# Shaping a Minibinder Against a YwqK Family Antitoxin

The starting design is a 76-residue minibinder that rests two helices, and the loop between them, against a YwqK family antitoxin from a *Sporosarcina* toxin-antitoxin system. All structures and binding outcomes here are computed predictions, not laboratory measurements.

Target sequence: MEIEILTKDYVLEKGVDFEEELWFSLPYGDIVIDAEKNGNPFTGLAYELHNNGNLAYYAYYKNGVNDGEMVEFYDNGNVESISNILKGASNGYQVSYFENGEKRLEGEYFIGIPIKYKKWDETGDLIEEKKNPDESDLKYMEKFN

Starting binder sequence: MEALYRKVFQILKGKFPGIPAMKLQKLAVDIVNEFAKQYDERVEAGEDVSEDELVEEVMEEAIKDFKKKNPELFKR

The predicted pose of the binder on its target:
């Protein structure tokens, strides 16, 4: 895993509180706009806090679209998930955890589809695995050559 | 549709104050779009449509689905 997790202090300094300033646009809900910037598409770091003041998540946006790293946290401050997003779609390494810290899912996505992954249950037992892209995945991936 | 979106979001925020606004807003957009779709379908079919009743129906169903898809948000 190659994602560095931002500290709460950094996020609060550099980011925008989503609840205070940001909205999904209508009618399609595909673009996040900045109400403090004349409704322009948002570019930057957004976050929210849990009620206890711990970081709930942070996410990057480019021209109103989720793009870059997104990290979600449980109430207790433990990481719930780390996602890589490209133009609104999961792309690259993804990992999520149960609250007890065990991995729930770890995988690789290509433009919205999981091409490799492992899933575990809460006791740590592997319950599903996709070791390699299948034929339909390869056809899909070929479209992006 | 802007007024309905904000009204739906405020209702959702009141019901689920601990859930991030980002998720509730996305749900509110989905509710508004589904309402518009069902409203048009029922009018096209010749039905008399109560907007308030339809919004409530769409929102209740969307909330059930949201809880089902996001159980971790409701563990407390």
């Amino acid at each position: 895993m190659e994602i560095e997790i931002l500290t709460k202090d950094y996020v609060l300094e550099k980011g925008v509180d989503f609840e205070e300033e940001l909205w999904f646009s209508l009618p399609y809900g595909d673009i996040v706009i900045d109400a403090e910037k004349n409704g322009n598409p948002f570019t930057g770091l957004a976050y929210e806090l849990h009620n206890n003041g711990n970081l709930a998540y942070y996410a990057y946006y480019k021209n109103g679209v989720n793009d870059g790293e997104m990290v979600e946290f449980y109430d207790n401050g433990n990481v719930e998930s780390i996602s890589n997003i490209l133009k609104g779609a999961s792309n690259g390494y993804q990992v999520s955890y149960f609250e007890n810290g065990e991995k729930r899912l770890e995988g690789e996505y290509f433009i919205g589809i999981p091409i490799k992954y492992k899933k575990w249950d809460e006791t740590g037992d592997l319950i599903e695995e996709k070791k390699n892209p299948d034929e339909s995945d390869l056809k899909y991936m070929e479209k992006f050559n | 549709m802007e007024a309905l979106y904000r009204k739906v979001f405020q209702i959702l925020k009141g019901k689920f104050p601990g859930i991030p606004a980002m998720k509730l807003q996305k749900l509110a957009v989905d509710i508004v779009n589904e309402f518009a779709k069902q409203y048009d379908e029922r009018v096209e079919a010749g039905e008399d449509v109560s907007e308030d009743e339809l919004v409530e129906e769409v929102m209740e169903e969307a909330i059930k689905d949201f809880k089902k898809k996001n159980p971790e948000l409701f563990k407390r």

On the binder's first helix, Tyr5, Arg6 and Phe9 gather around target Trp23, while Lys13 forms a salt bridge with target Glu19. The loop leads into the second helix, where the backbones of binder Ala21 and Met22 hydrogen-bond to target Glu48. That helix continues past the target strand carrying Phe24 to the target loop running from Ser25 to Gly29.

Each design makes one change to the parent sequence, meaning the best sequence found up to that point.

## The binder's loop and the starts of its helices

The first change, P20M, replaces a binder loop proline that lies against target Tyr57. Computed binding goes up. Met20 keeps that contact and also reaches target Glu48 and Ala56, so a longer nonpolar side chain probably covers this patch of strands more fully. Elsewhere, binder Gln25 gains contact with target Phe24, and binder Lys23 loses a salt bridge to target Glu72. This design becomes the parent sequence.

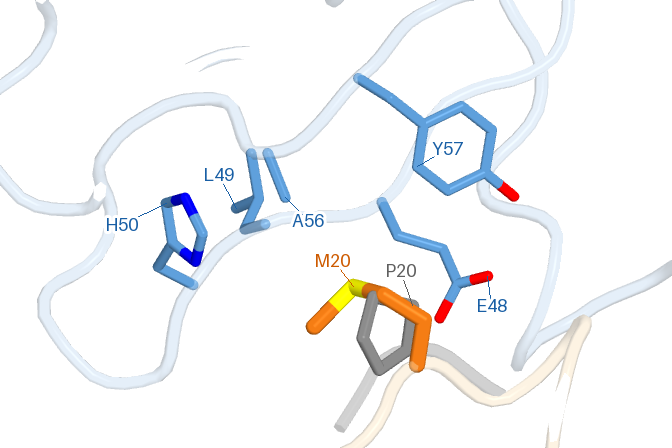
P20M beside target Glu48, Ala56 and Tyr57, with the old side chain in gray, the new one in orange and target residues in blue. In every panel, a dashed line is a polar contact in that particular model; the text counts only contacts that most of the models share.

Binder Met22 sits among target Phe18, Phe24 and Tyr57, and M22Y makes it aromatic. Predicted affinity is about the same, so methionine stays. The tyrosine gives up target Phe24 but keeps the other two rings and the backbone hydrogen bond to target Glu48, which suggests some latitude in the shape of this side chain.

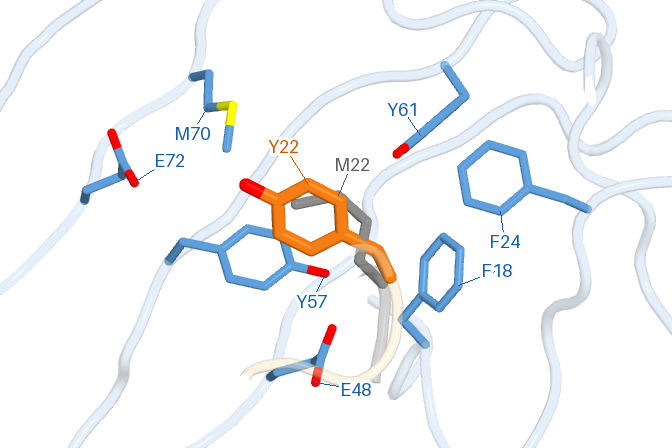
M22Y among target Phe18, Phe24, Glu48 and Tyr57.

In the first helix, E2F replaces a glutamate that only grazes target Leu26. Computed binding holds steady, and the change is not kept. The phenylalanine also just brushes the leucine, apparently too far out to bury much of its ring.

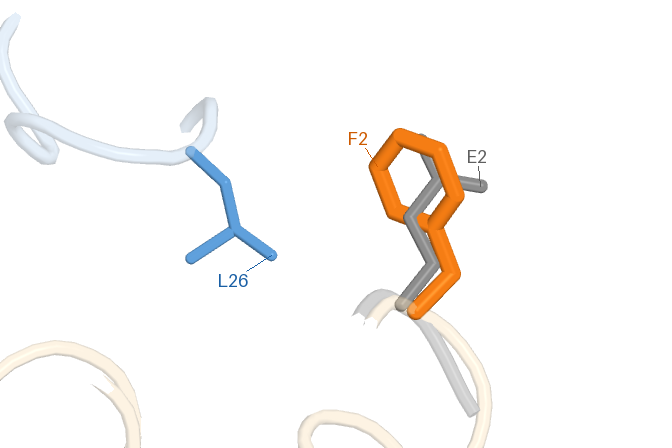
E2F near target Leu26.

## Around target Phe24 and Leu26

V29I lengthens a second-helix valine that touches target Leu26 and Gly29. The change is computed to be favorable. Ile29 now lies against target Phe24 and Leu26, and its extra carbon plausibly helps it span these two hydrophobic side chains. Binder Glu2 also settles against target Leu26, while binder Gln25 gives up its packing against target Phe24. The parent sequence now carries both P20M and V29I.

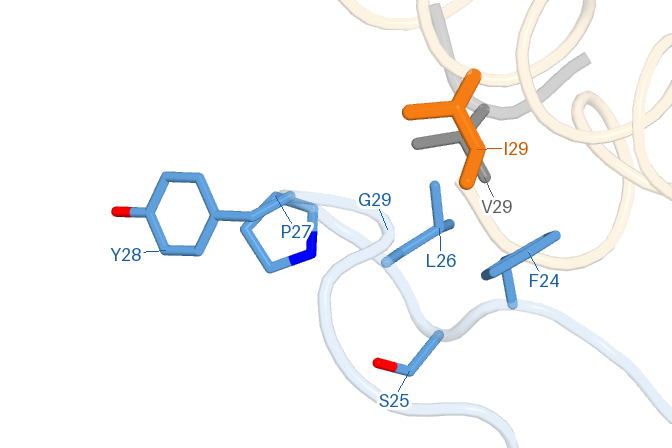
V29I with target Phe24, Leu26 and Gly29.

Binder Tyr5 touches target Trp23, Phe24 and Leu26 and hydrogen-bonds to the Phe24 backbone. With Y5M, predicted affinity is much lower. Methionine still reaches target Trp23 and Leu26 but loses both interactions with Phe24. A flexible nonpolar chain seems a poor substitute for a broad ring tipped with a hydroxyl, and the tyrosine is retained.

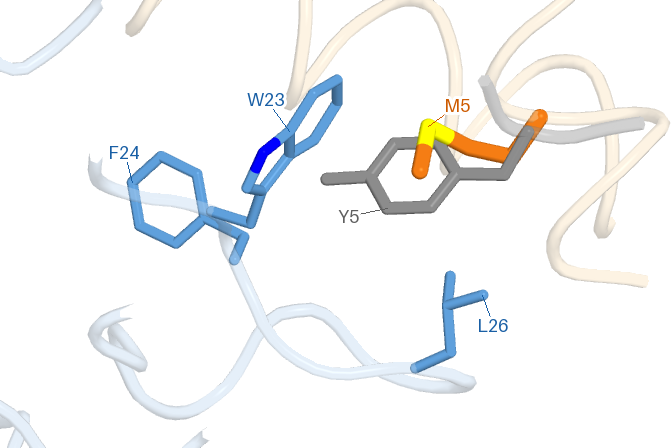
Y5M next to target Trp23, Phe24 and Leu26.

## Near target Glu48 and along the Trp23 strand

M20L puts a branched side chain in place of the binder methionine that contacts target Glu48, Ala56 and Tyr57. The change is computed to be neutral, and Met20 remains. Leucine keeps target Glu48 and Tyr57 without reaching Ala56. The alanine contact therefore looks dispensable when the side chain has similar hydrophobic bulk.

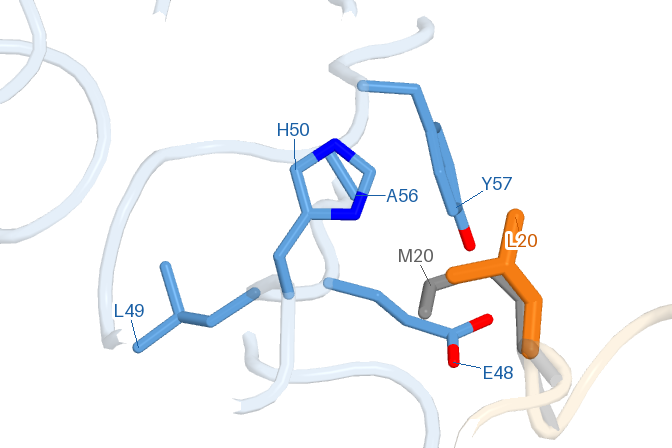
M20L with target Glu48, Ala56 and Tyr57.

Binder Gln25 rests on target Trp23 and hydrogen-bonds to the backbone of target Leu22 and Phe24; Q25S shortens it to serine. Computed binding goes down sharply, and the change is discarded. The model cannot place this binder reliably, so its new contacts are unknown. A glutamine amide can both donate and accept hydrogen bonds along a strand, and serine is probably too short to do the same job.

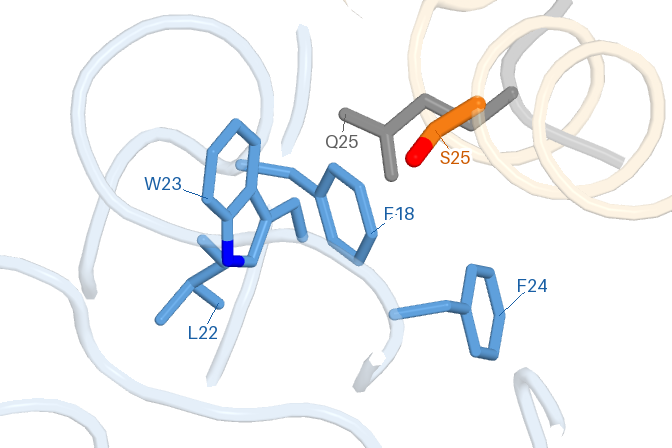
Q25S alongside target Leu22, Trp23 and Phe24.

A21R introduces a long, charged side chain where binder Ala21 touches target Glu19 and bonds through its backbone to target Glu48. This is computed to be strongly unfavorable, so alanine stays. The arginine keeps those interactions, adds contact with target Phe18 and Trp23, and hydrogen-bonds to the target Glu19 backbone. These contacts do not explain the decline, although crowding or the cost of partly burying a charge might.

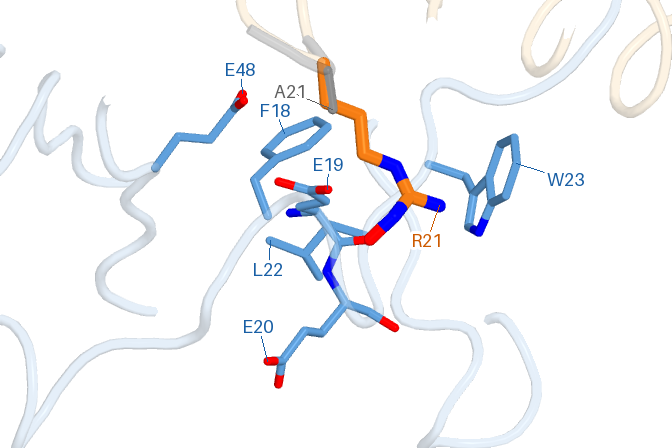
A21R among target Phe18, Glu19, Trp23 and Glu48.

Y5R returns to the binder tyrosine that lies across target Trp23, Phe24 and Leu26 and bonds to the strand backbone. Predicted affinity is far lower than for the parent sequence. Arginine preserves the hydrogen bond and the contacts with target Trp23 and Leu26, but no longer packs against Phe24, and binder Glu2 loses its contact with target Leu26. Since both Y5M and Y5R forfeit the Phe24 packing, the fit of the ring probably matters in a way that the hydrogen bond alone cannot replace. Tyr5 is kept.

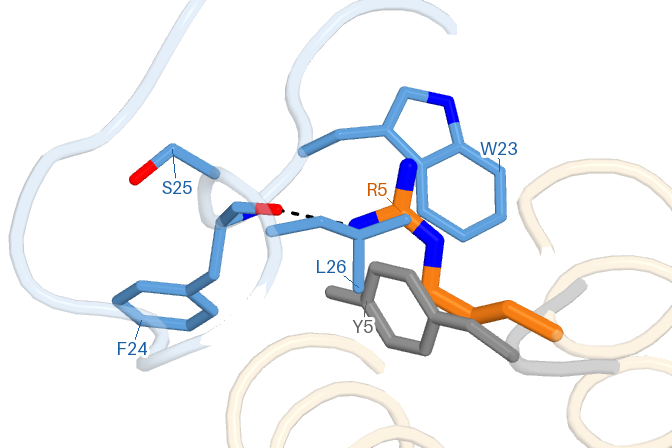
Y5R against target Trp23, Phe24 and Leu26.

## The binder's second helix

Binder Lys26 lies along target Phe24 and hydrogen-bonds to the backbone of target Gly29. When K26W replaces it with tryptophan, computed binding goes down, and the design is set aside. The indole touches both target residues but makes no hydrogen bond to Gly29. The added surface apparently does not repay the lost polar interaction.

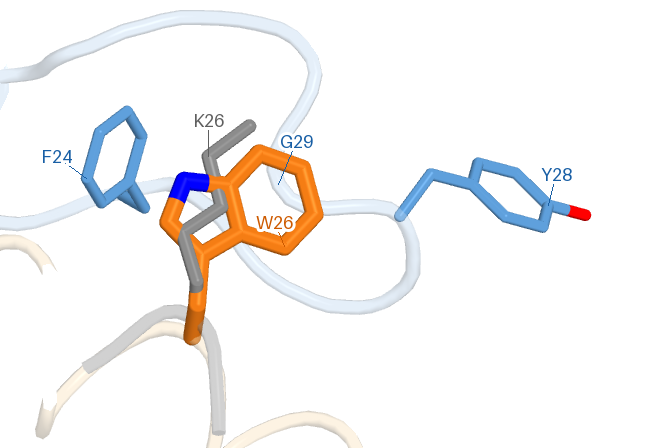
K26W near target Phe24, Tyr28 and Gly29.

M22P alters the binder methionine that nestles among target Phe18, Phe24 and Tyr57 with its backbone bonded to target Glu48. Predicted affinity is much lower, and Met22 stays. The binder shifts on the target, and the proline keeps Phe18 and Phe24 while losing Tyr57 and the bond to Glu48. Proline has no backbone NH to donate, which likely explains why it fares so differently from tyrosine at this position.

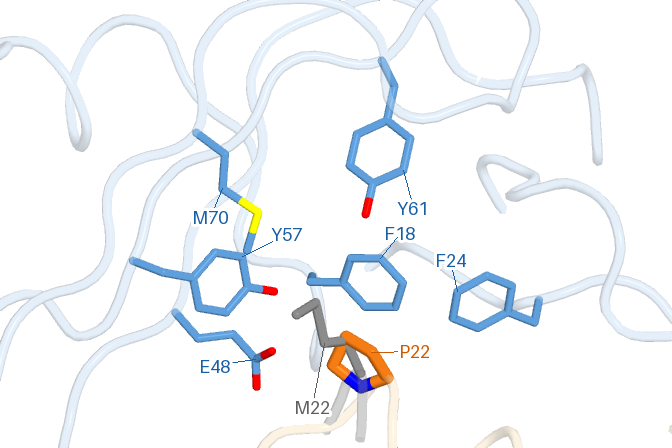
M22P with target Phe18, Phe24, Glu48 and Tyr57.

Another design, K26F, places phenylalanine where the binder's lysine meets target Phe24 and the Gly29 backbone. The change is computed to be unfavorable and is not carried forward. Like tryptophan, phenylalanine contacts both residues and loses the hydrogen bond. The shared result suggests that this position benefits from a flexible donor able to reach the target loop.

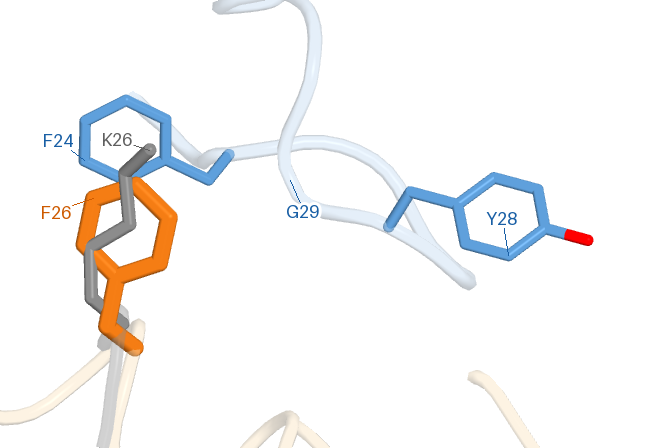
K26F beside target Phe24, Tyr28 and Gly29.

## The binder's first helix and loop

R6L exchanges a binder arginine that leans on target Trp23 for leucine. Computed binding goes down, so Arg6 remains. Leucine still touches the tryptophan, and binder Ile29 gains contact with target Tyr28, but binder Tyr5 loses its hydrogen bond to target Phe24. The cost may thus be indirect, arising from a small change in how the first helix sits.

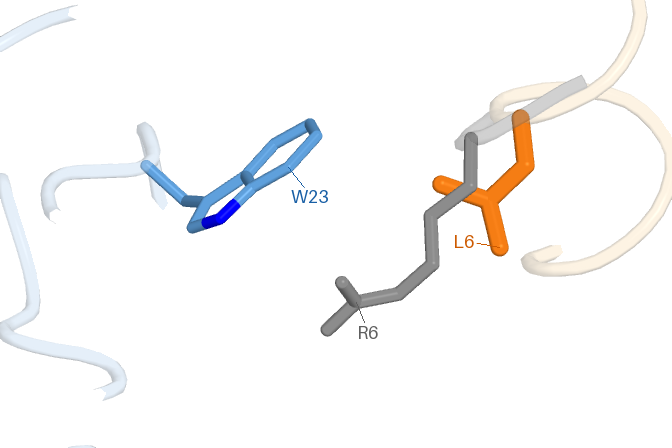
R6L next to target Trp23.

E2R reverses the charge of binder Glu2, which in the parent sequence rests against target Leu26. Predicted affinity is essentially unchanged, and the parent sequence stands. The arginine only skims the leucine, while binder Met22 picks up a contact with target Met70. Charge seems to count for little at this edge of the interface.

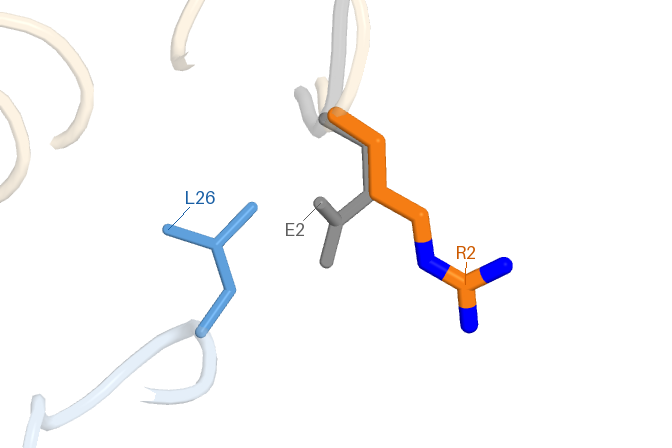
E2R beside target Leu26.

In the binder's loop, M20T substitutes threonine for the methionine lying over target Glu48, Ala56 and Tyr57. The design has lower predicted affinity and is dropped. Threonine touches target Glu48 and Tyr57, just as leucine does, so the identity of the partners cannot account for the difference. More likely, the smaller and more polar side chain buries less hydrophobic surface.

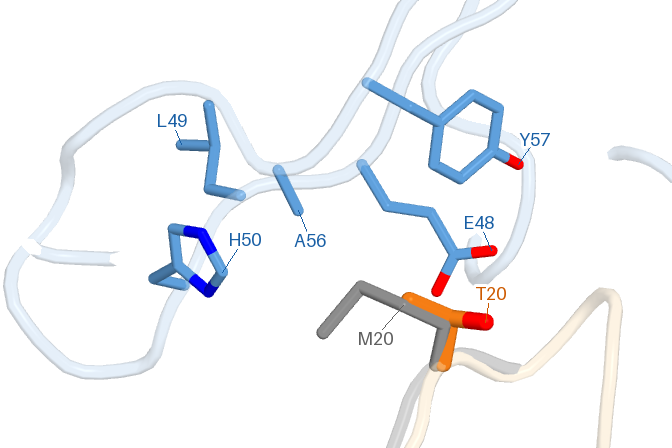
M20T alongside target Glu48, Ala56 and Tyr57.

E2P puts proline in place of the binder glutamate that contacts target Leu26. Computed binding stays level, and glutamate is retained. Proline maintains the contact and is probably tolerated because the first residues of a helix do not need their backbone NH groups for helical hydrogen bonds.

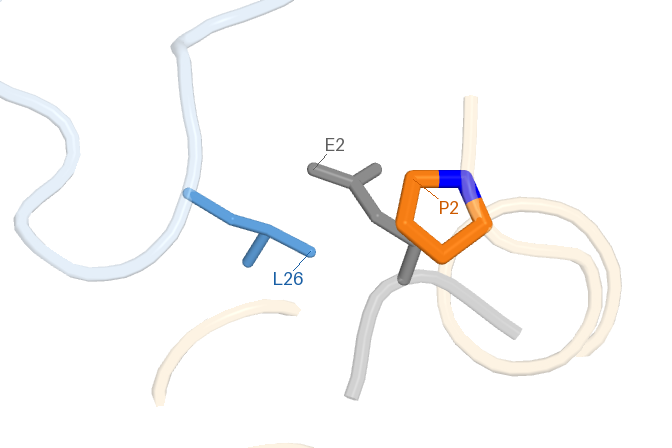
E2P with target Leu26.

## The interface as a whole

The best design carries P20M and V29I. Its predicted affinity is much higher than that of the starting design, and its interface is modelled with confidence.

Final binder sequence: MEALYRKVFQILKGKFPGIMAMKLQKLAIDIVNEFAKQYDERVEAGEDVSEDELVEEVMEEAIKDFKKKNPELFKR

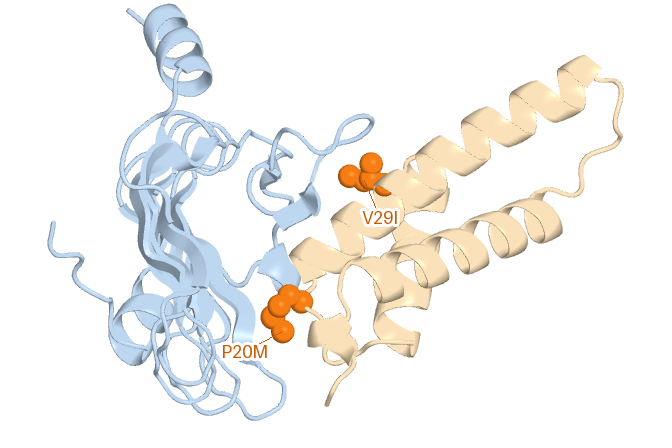
The final complex, with the target in pale blue, the binder in pale orange and the side chains introduced by P20M and V29I as orange spheres.

The predictions favor a binder that covers the target's Trp23, Phe24 and Leu26 while hydrogen-bonding to the nearby backbone. On the binder, that means a tyrosine ring at position 5, the long amide of glutamine at 25, and isoleucine over valine at 29. Arginine is preferred to leucine at 6, and lysine to an aromatic residue at 26. Binder Phe9, Lys13 and Asn33 also contact the target, but their contributions are untested.

Near target Glu48 and Tyr57, the predictions favor a sizeable aliphatic residue, methionine or leucine, at binder position 20. They prefer small alanine to arginine at 21, and at 22 they accept methionine or tyrosine, each offering bulk and a backbone NH. Binder position 2 tolerates varied chemistry without gain.

The changes to avoid, by these predictions, are removing the ring at 5, shortening 25, or placing arginine at 21 or proline at 22, with a smaller cost for a short polar residue at 20. Added hydrophobic bulk appears to help where it extends existing packing and leaves the hydrogen bonds across the interface intact.